Amino acid replacements in a nanobody against a DUF427 protein

The target was a DUF427 domain-containing protein from Pseudomonadota.

Target sequence: MNQQSTRHSASDHPIVIHRHRARVTVRVGSQIVADTCKALTVHEATLPLALYIPREDVNMALLERSIHRTHCPYKGDAHYYSTFADGTWLDNVAWTYETPLPQVAQIKGHLSFYPDRIDEIIEEPFA

Starting nanobody, numbered sequentially rather than by an antibody scheme: QVQLVESGGGLVQAGGSLRLSCAASGRTFSIRLMAWFRQAPGKEREFVAAVMRSGTTFYADSVKGRFTISRDNAKNTVFLQMNSLKPEDTAVYYCAATLATTSTPTPVGPYYWGQGTQVTVSS

A model of the two together, with the target as the first chain:
């Protein structure tokens, strides 16, 4: 394990976080919304793998904060972002935990995108 | 419950300018994006310009450099300054708004629409 990987909630809801070993680019319409070499991979229980992208590598001007909020008992309170592309408003395409619970503190300051709500997530493994 | 009322349409010669306004009333606190669409006779409604609550703007390629969208959040009003008008800009222009939602509808959130204002550009 050559990246920092931490195991959180080891009982019946395991969460493992490590540095993602690829450049990650997120595209919505003709716009690149995110481009990072510092993404985190979050493996959570039986959920699909999620990529968490540092906020500084997201073009936040293209996103608008939604009033939609959810609560995860393992990660905390999530806030959501919407975007606009090609004449279409796209609701709640990304989420973030602004005050994550301590066991997942690493995801603070990161956004994650729903792959089925945006056009493309491109990964380029490090050479 | 948002009501949108457009104004400022009319007849103008090619090369001229018009300024459209759209005033929102009702649950205006919930408004996020405000936009202009247009529909020419026999054509589908098409996107023209949009502006987020934050001020971020979006334009269709056909109007970039000629049209400017802006909004006044305190008055819940969106404007479309249309310069260098061409006969192909002739259409009914519709104001549209999206509201904040507590659900996750995808890919398109609900739009509220005005009744439209006619813009006719003569050659």
């Amino acid at each position: 394990m050559n990246q920092q990987s931490t195991r959180h909630s080891a009982s019946d809801h395991p969460i493992v976080i490590h540095r993602h070993r690829a450049r990650v680019t997120v595209r919505v319409g003709s716009q690149i919304v995110a481009d990072t070499c510092k993404a985190l991979t979050v493996h959570e229980a039986t959920l699909p793998l999620a990529l968490y992208i540092p906020r500084e590598d997201v073009n936040m001007a293209l996103l608008e904060r939604s009033i939609h909020r959810t609560h995860c008992p393992y990660k905390g309170d999530a806030h959501y972002y919407s975007t606009f592309a090609d004449g279409t408003w796209l609701d709640n395409v990304a989420w973030t935990y602004e005050t994550p619970l301590p066991q997942v503190a690493q995801i603070k300051g990161h956004l994650s995108f729903y792959p089925d709500r945006i056009d493309e997530i491109i990964e380029e493994p490090f050479a | 419950q948002v009501q949108l009322v457009e104004s400022g349409g009319g007849l103008v010669q090619a090369g001229g300018s018009l300024r459209l306004s759209c005033a929102a009333s009702g649950r205006t606190f919930s408004i996020r994006l405000m936009a202009w669409f247009r529909q020419a006779p026999g054509k589908e409604r098409e996107f023209v310009a949009a502006v987020m609550r934050s001020g971020t703007t979006f334009y269709a390629d056909s109007v970039k450099g000629r049209f400017t969208i802006s909004r006044d959040n305190a008055k819940n009003t969106v404007f479309l300054q249309m310069n260098s008008l061409k006969p192909e800009d002739t259409a009914v222009y519709y104001c549209a708004a999206t509201l904040a939602t507590t659900s996750t509808p995808t890919p398109v959130g609900p739009y509220y629409w005005g009744q439209g204002t006619q813009v006719t550009v003569s050659s």

All structures and binding effects described here were computed, and only experiments could confirm them.

1. Thr98Val, in the nanobody's CDR3, was predicted to improve binding and was carried forward. Both side chains lay against the target's Trp89, but valine has a methyl group in place of threonine's hydroxyl, which probably suited the indole ring better. The binder's Arg32 also came into contact with Trp89, while its Tyr111 lost both packing and a hydrogen bond there.

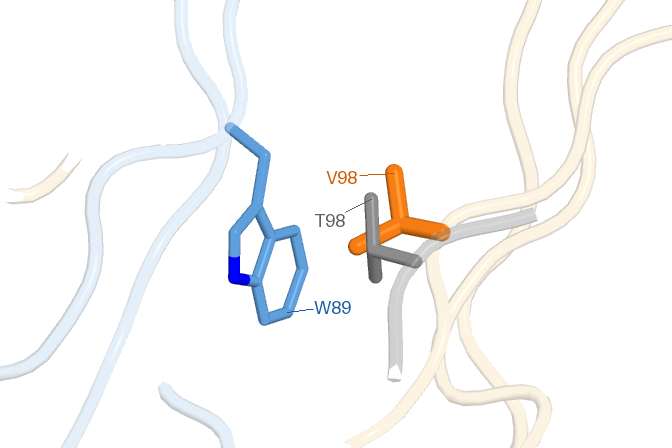
Thr98Val beside Trp89, with the old side chain in gray, the new one in orange and the target residue in blue. In every panel, a dashed line is a polar contact in that particular model; the text follows the consensus of the predictions, so the two can differ.

2. Together, Thr56Ser in CDR2 and Ser103Tyr and Tyr111Arg in CDR3 were predicted to impair binding severely, and were discarded. In the best design so far, Thr56 and Tyr111 hydrogen-bonded to the target backbone at Ala61 and Gly87, respectively, while Ser103 had no lasting contact. The variant could not be placed reliably on the target, and no single replacement could be blamed.

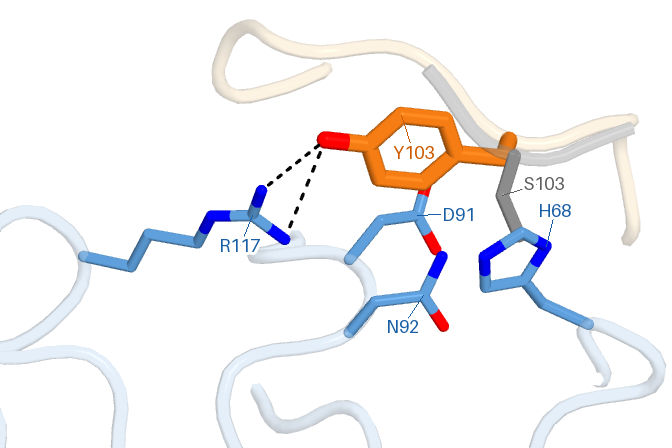
Ser103Tyr, with target residues His68, Asp91, Asn92 and Arg117.

3. The next round combined Arg32Phe in CDR1 with Ser103Lys and Tyr111Asp. Predicted binding was greatly impaired, and none was kept. Arg32 had formed a salt bridge with the target's Glu64 and rested against Trp89. Phenylalanine cannot supply that charge pairing, but with three replacements and no dependable model of the complex, this remained only one possible cause.

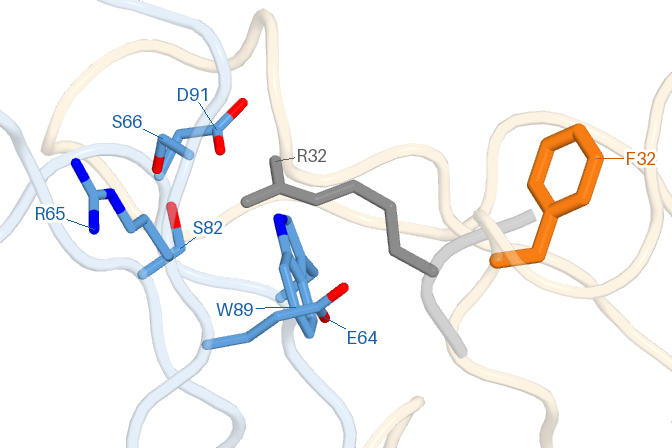
Arg32Phe laid onto the earlier design's pose, with target residues including Glu64, Trp89 and Asp91.

4. Pro105Thr, in CDR3, left predicted binding essentially unchanged and was not adopted. Neither residue touched the target consistently, which may explain why exchanging a rigid ring for a small polar side chain mattered so little.

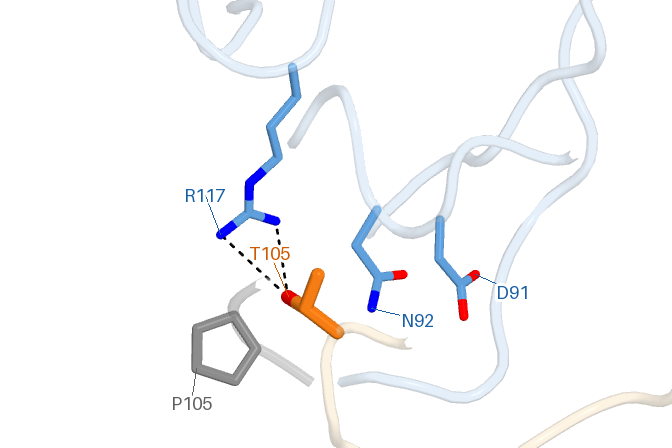
Pro105Thr, with target residues Asp91, Asn92 and Arg117.

5. A large impairment of binding was predicted for Phe58Val in CDR2, so phenylalanine stayed. Its ring had packed against the target's Leu62 and Phe84, whereas the variant found no well-defined position. Valine is also hydrophobic, but was probably too short to span these two residues.

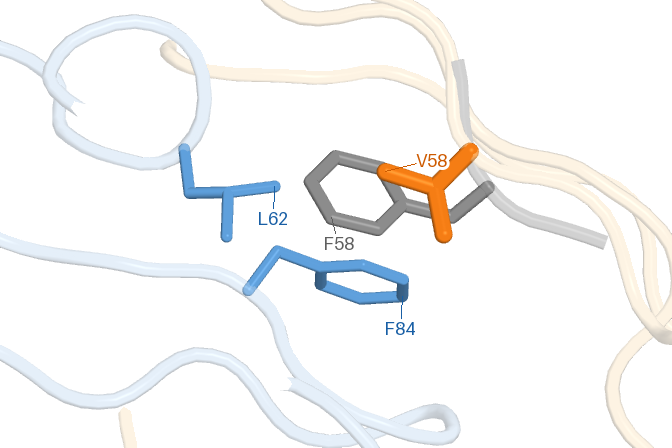
Phe58Val, with the target's Leu62 and Phe84.

6. Gly109Glu, in CDR3, was predicted to impair binding and was set aside. Glycine had only grazed the target's Trp89, while glutamate pressed against both Trp89 and Asp91. This brought two negative charges close together, and their repulsion plausibly outweighed the added packing.

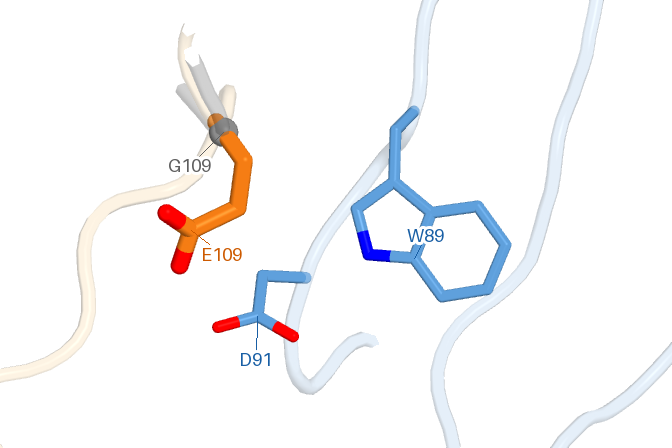
Gly109Glu, with the target's Trp89 and Asp91.

7. With Phe58Tyr, modelled binding was sharply impaired, and the replacement was dropped. Tyrosine still met the target's Phe84, but exchanged packing against Leu62 for a hydrogen bond to that residue's backbone. The binder's Arg32 also stopped packing against the target's Glu64. The new bond apparently did not repay the lost packing and the likely cost of drawing a hydroxyl out of water.

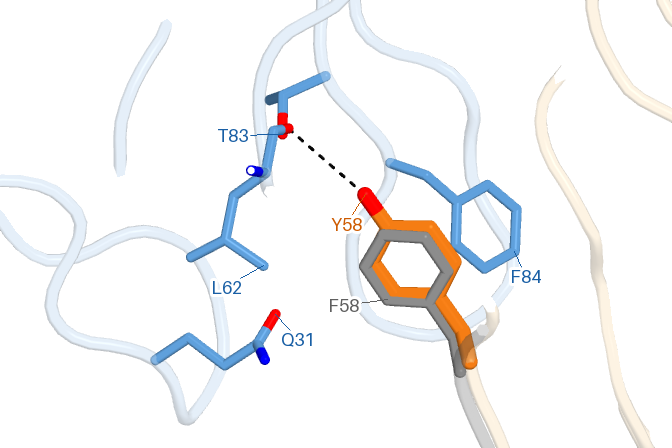
Phe58Tyr, with target residues Gln31, Leu62, Thr83 and Phe84.

8. Tyr111Phe was predicted to improve binding, and it joined Val98 in the best design so far. Tyrosine had hydrogen-bonded to the backbone of the target's Gly87, whereas phenylalanine simply lay against that residue. An interfacial hydrogen bond must compete with bonds to water, so this one may have been worth less than a nonpolar contact.

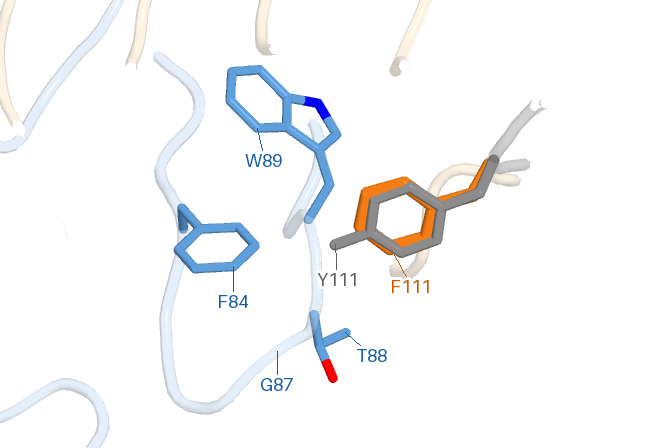
Tyr111Phe, with target residues Phe84, Gly87, Thr88 and Trp89.

9. Leu33Gly in CDR1, Phe58Pro and the reversion Val98Thr were jointly predicted to impair binding greatly, and were rejected. Leu33 had contacted the target's Phe84 and Trp89, Phe58 its Leu62 and Phe84, and Val98 its Trp89. No convincing arrangement emerged for the variant, probably because so much nonpolar surface disappeared at once, although each replacement's share was unknown.

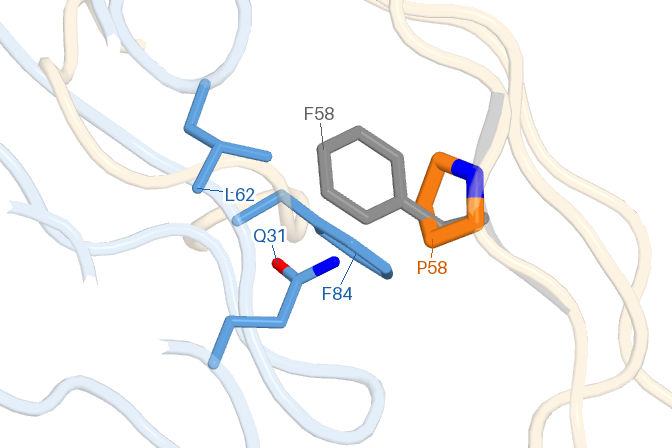
Phe58Pro laid onto the earlier design's pose, with target residues Gln31, Leu62 and Phe84.

10. Met52Leu and Thr56Phe in CDR2, combined with Gly109Asn, improved predicted binding, and all three were carried forward. Leu52 kept methionine's contacts with the target's Glu64 and Trp89 and reached Leu62 instead of Thr83. Phe56 gave up threonine's hydrogen bond to the target's Ala61 backbone and packed against Gln31, Ala61 and Leu62. Asn109 had no persistent contact, whereas glycine had shared a backbone hydrogen bond with Trp89 in the preceding best design.

The salt bridge to the target's Glu64 passed from the binder's Arg32 to its Arg53, and Arg32 gained hydrogen bonds to the Glu64 backbone and Ser82. The binder's Phe37 lost contact with the target's Gly87, and its Pro107 lost a backbone hydrogen bond to Asp91. Fuller nonpolar coverage around Leu62 was a plausible source of the gain, but no replacement could be credited alone.

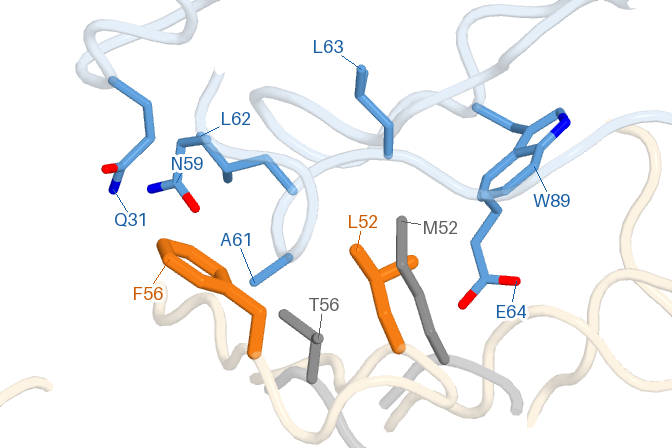
Met52Leu and Thr56Phe, with target residues including Gln31, Ala61, Leu62, Glu64 and Trp89.

11. Val98Gly was predicted to impair binding severely, and valine was retained. The replacement removed the side chain that had rested on the target's Trp89, and the nanobody's placement became uncertain. Taken with round 1, this suggested a need for nonpolar bulk here, though glycine may also have loosened the loop.

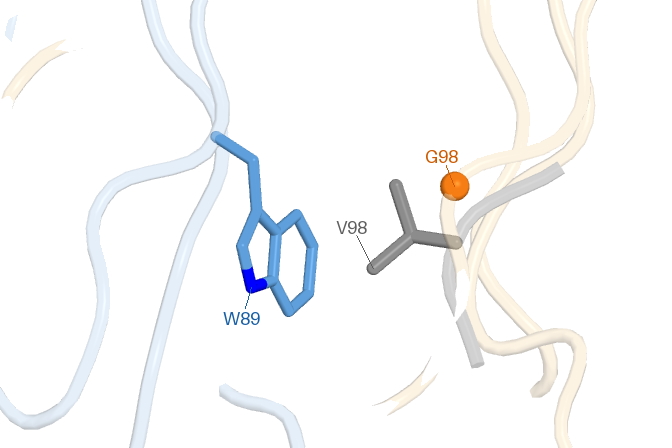
Val98Gly, with the target's Trp89.

12. Leu33Val strongly impaired computed binding and was not kept. Valine still touched the target's Phe84 and Trp89, so its own contacts did not explain the outcome. However, the neighboring binder residue Arg32 lost its hydrogen bonds to the target's Ser66, Ser82 and Glu64 backbone. The shorter, beta-branched side chain may have shifted CDR1 enough to disturb them.

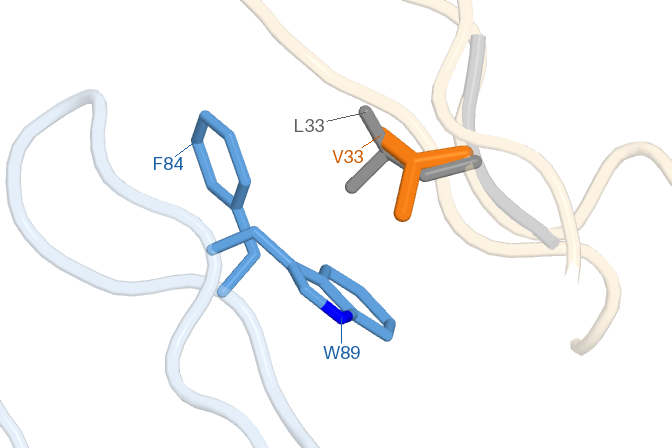
Leu33Val, with the target's Phe84 and Trp89.

13. For Leu52Tyr and Phe58Tyr together with Val108Asp in CDR3, the prediction was heavily impaired binding, and the best design so far stood. Leu52 and Phe58 had both contacted the target's Leu62, while Val108 only brushed its Thr88. The variant's contacts could not be established. Phe58Tyr had been damaging alone in round 7 and probably contributed, but the effects of the other two were unresolved.

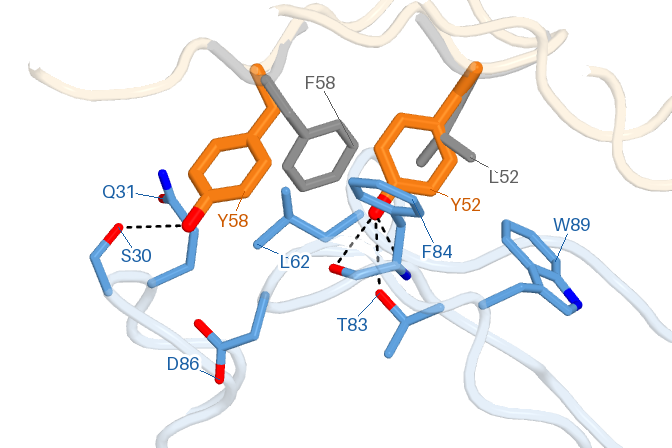
Leu52Tyr and Phe58Tyr, with target residues including Leu62, Phe84 and Trp89.

14. Leu52Arg was predicted to impair binding greatly and was discarded. Leucine had fitted against the target's Leu62, Glu64 and Trp89, and with arginine no trustworthy complex was obtained. Although Glu64 offered an opposite charge, a long, charged side chain was probably a poor match for the two hydrophobic neighbors.

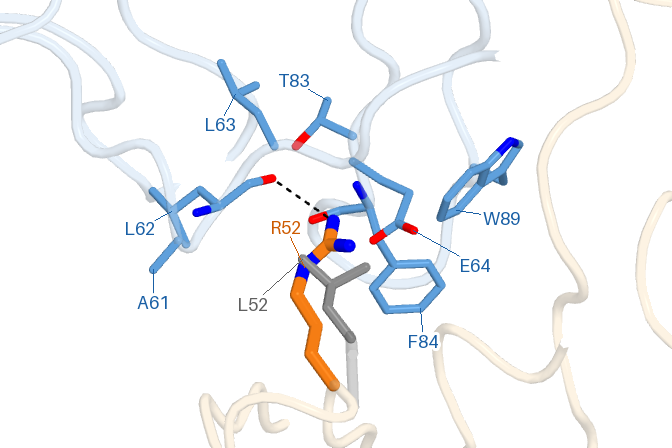
Leu52Arg, with target residues including Leu62, Glu64 and Trp89.

15. Ala50Asp, in CDR2, brought a large impairment in predicted binding, so alanine remained. Its methyl group had sat against the target's Phe84, and the variant had no clear binding geometry. A larger, charged group would be costly to bury against that ring, which was the likely explanation.

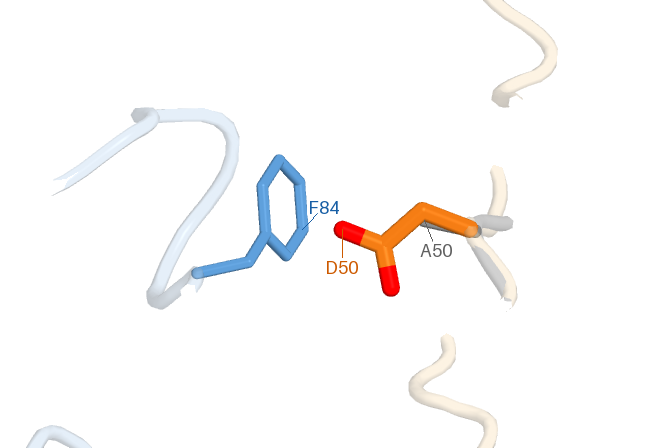
Ala50Asp laid onto the earlier design's pose, with the target's Phe84.

16. Leu52Val and Ser54Leu in CDR2, with Thr101Ala in CDR3, were predicted to impair binding severely and were not adopted. Leu52 had reached the target's Leu62, Glu64 and Trp89, Ser54 had hydrogen-bonded to its Ala61 backbone, and Thr101 had only skimmed its Ile67. Shortening residue 52 or losing the serine hydroxyl could each have mattered, but the model was too uncertain to show what changed.

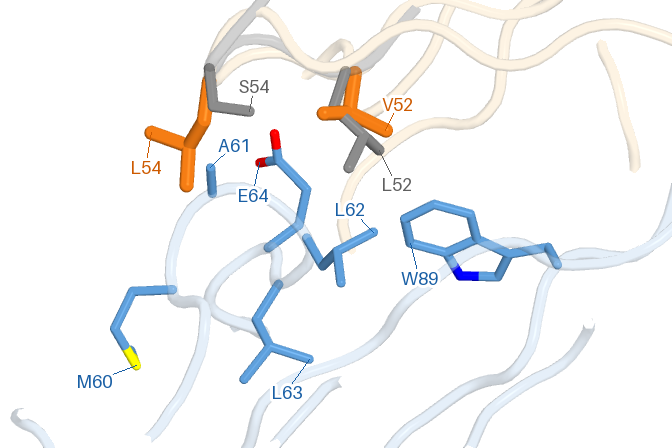
Leu52Val and Ser54Leu laid onto the earlier design's pose, with target residues including Ala61, Leu62, Glu64 and Trp89.

The best design overall came from round 10. It carried Met52Leu, Thr56Phe, Thr98Val, Gly109Asn and Tyr111Phe, and was predicted to bind far better than the starting nanobody.

Final sequence: QVQLVESGGGLVQAGGSLRLSCAASGRTFSIRLMAWFRQAPGKEREFVAAVLRSGFTFYADSVKGRFTISRDNAKNTVFLQMNSLKPEDTAVYYCAAVLATTSTPTPVNPFYWGQGTQVTVSS

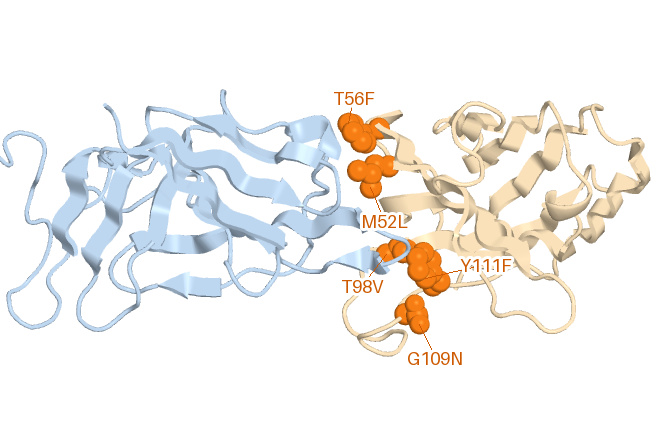
The whole final complex, with the target in pale blue, the binder in pale orange and side chains that differ from the start as orange spheres.

The predictions favored closely fitted nonpolar side chains over the target's strand residues Phe84 and Trp89 and its helical Ala61 and Leu62. In the binder, this meant leucine at 33, a small alanine at 50, phenylalanine at 58 and valine at 98, with further packing from framework Phe47 and from Pro110. Leu52 and Phe56 were favored as part of a set with Asn109. Phenylalanine was preferred to tyrosine at 111, although it was not among the final design's steady contacts. Polar binder residues complemented this core: Arg32 bonded to the target's Glu64, Ser66, Ser82 and Asp91, Arg53 paired with its Glu64, and Ser54 held its Ala61 backbone.

The predictions disfavored smaller side chains at binder positions 33, 58 and 98, a hydroxyl on the ring at 58, aspartate at 50, arginine at 52, and a negative charge at 109 beside the target's Asp91. An added hydrogen bond or contact did not by itself improve predicted binding, which seemed to depend more on matching the size and nonpolar character of each side chain to the target's hydrophobic patch.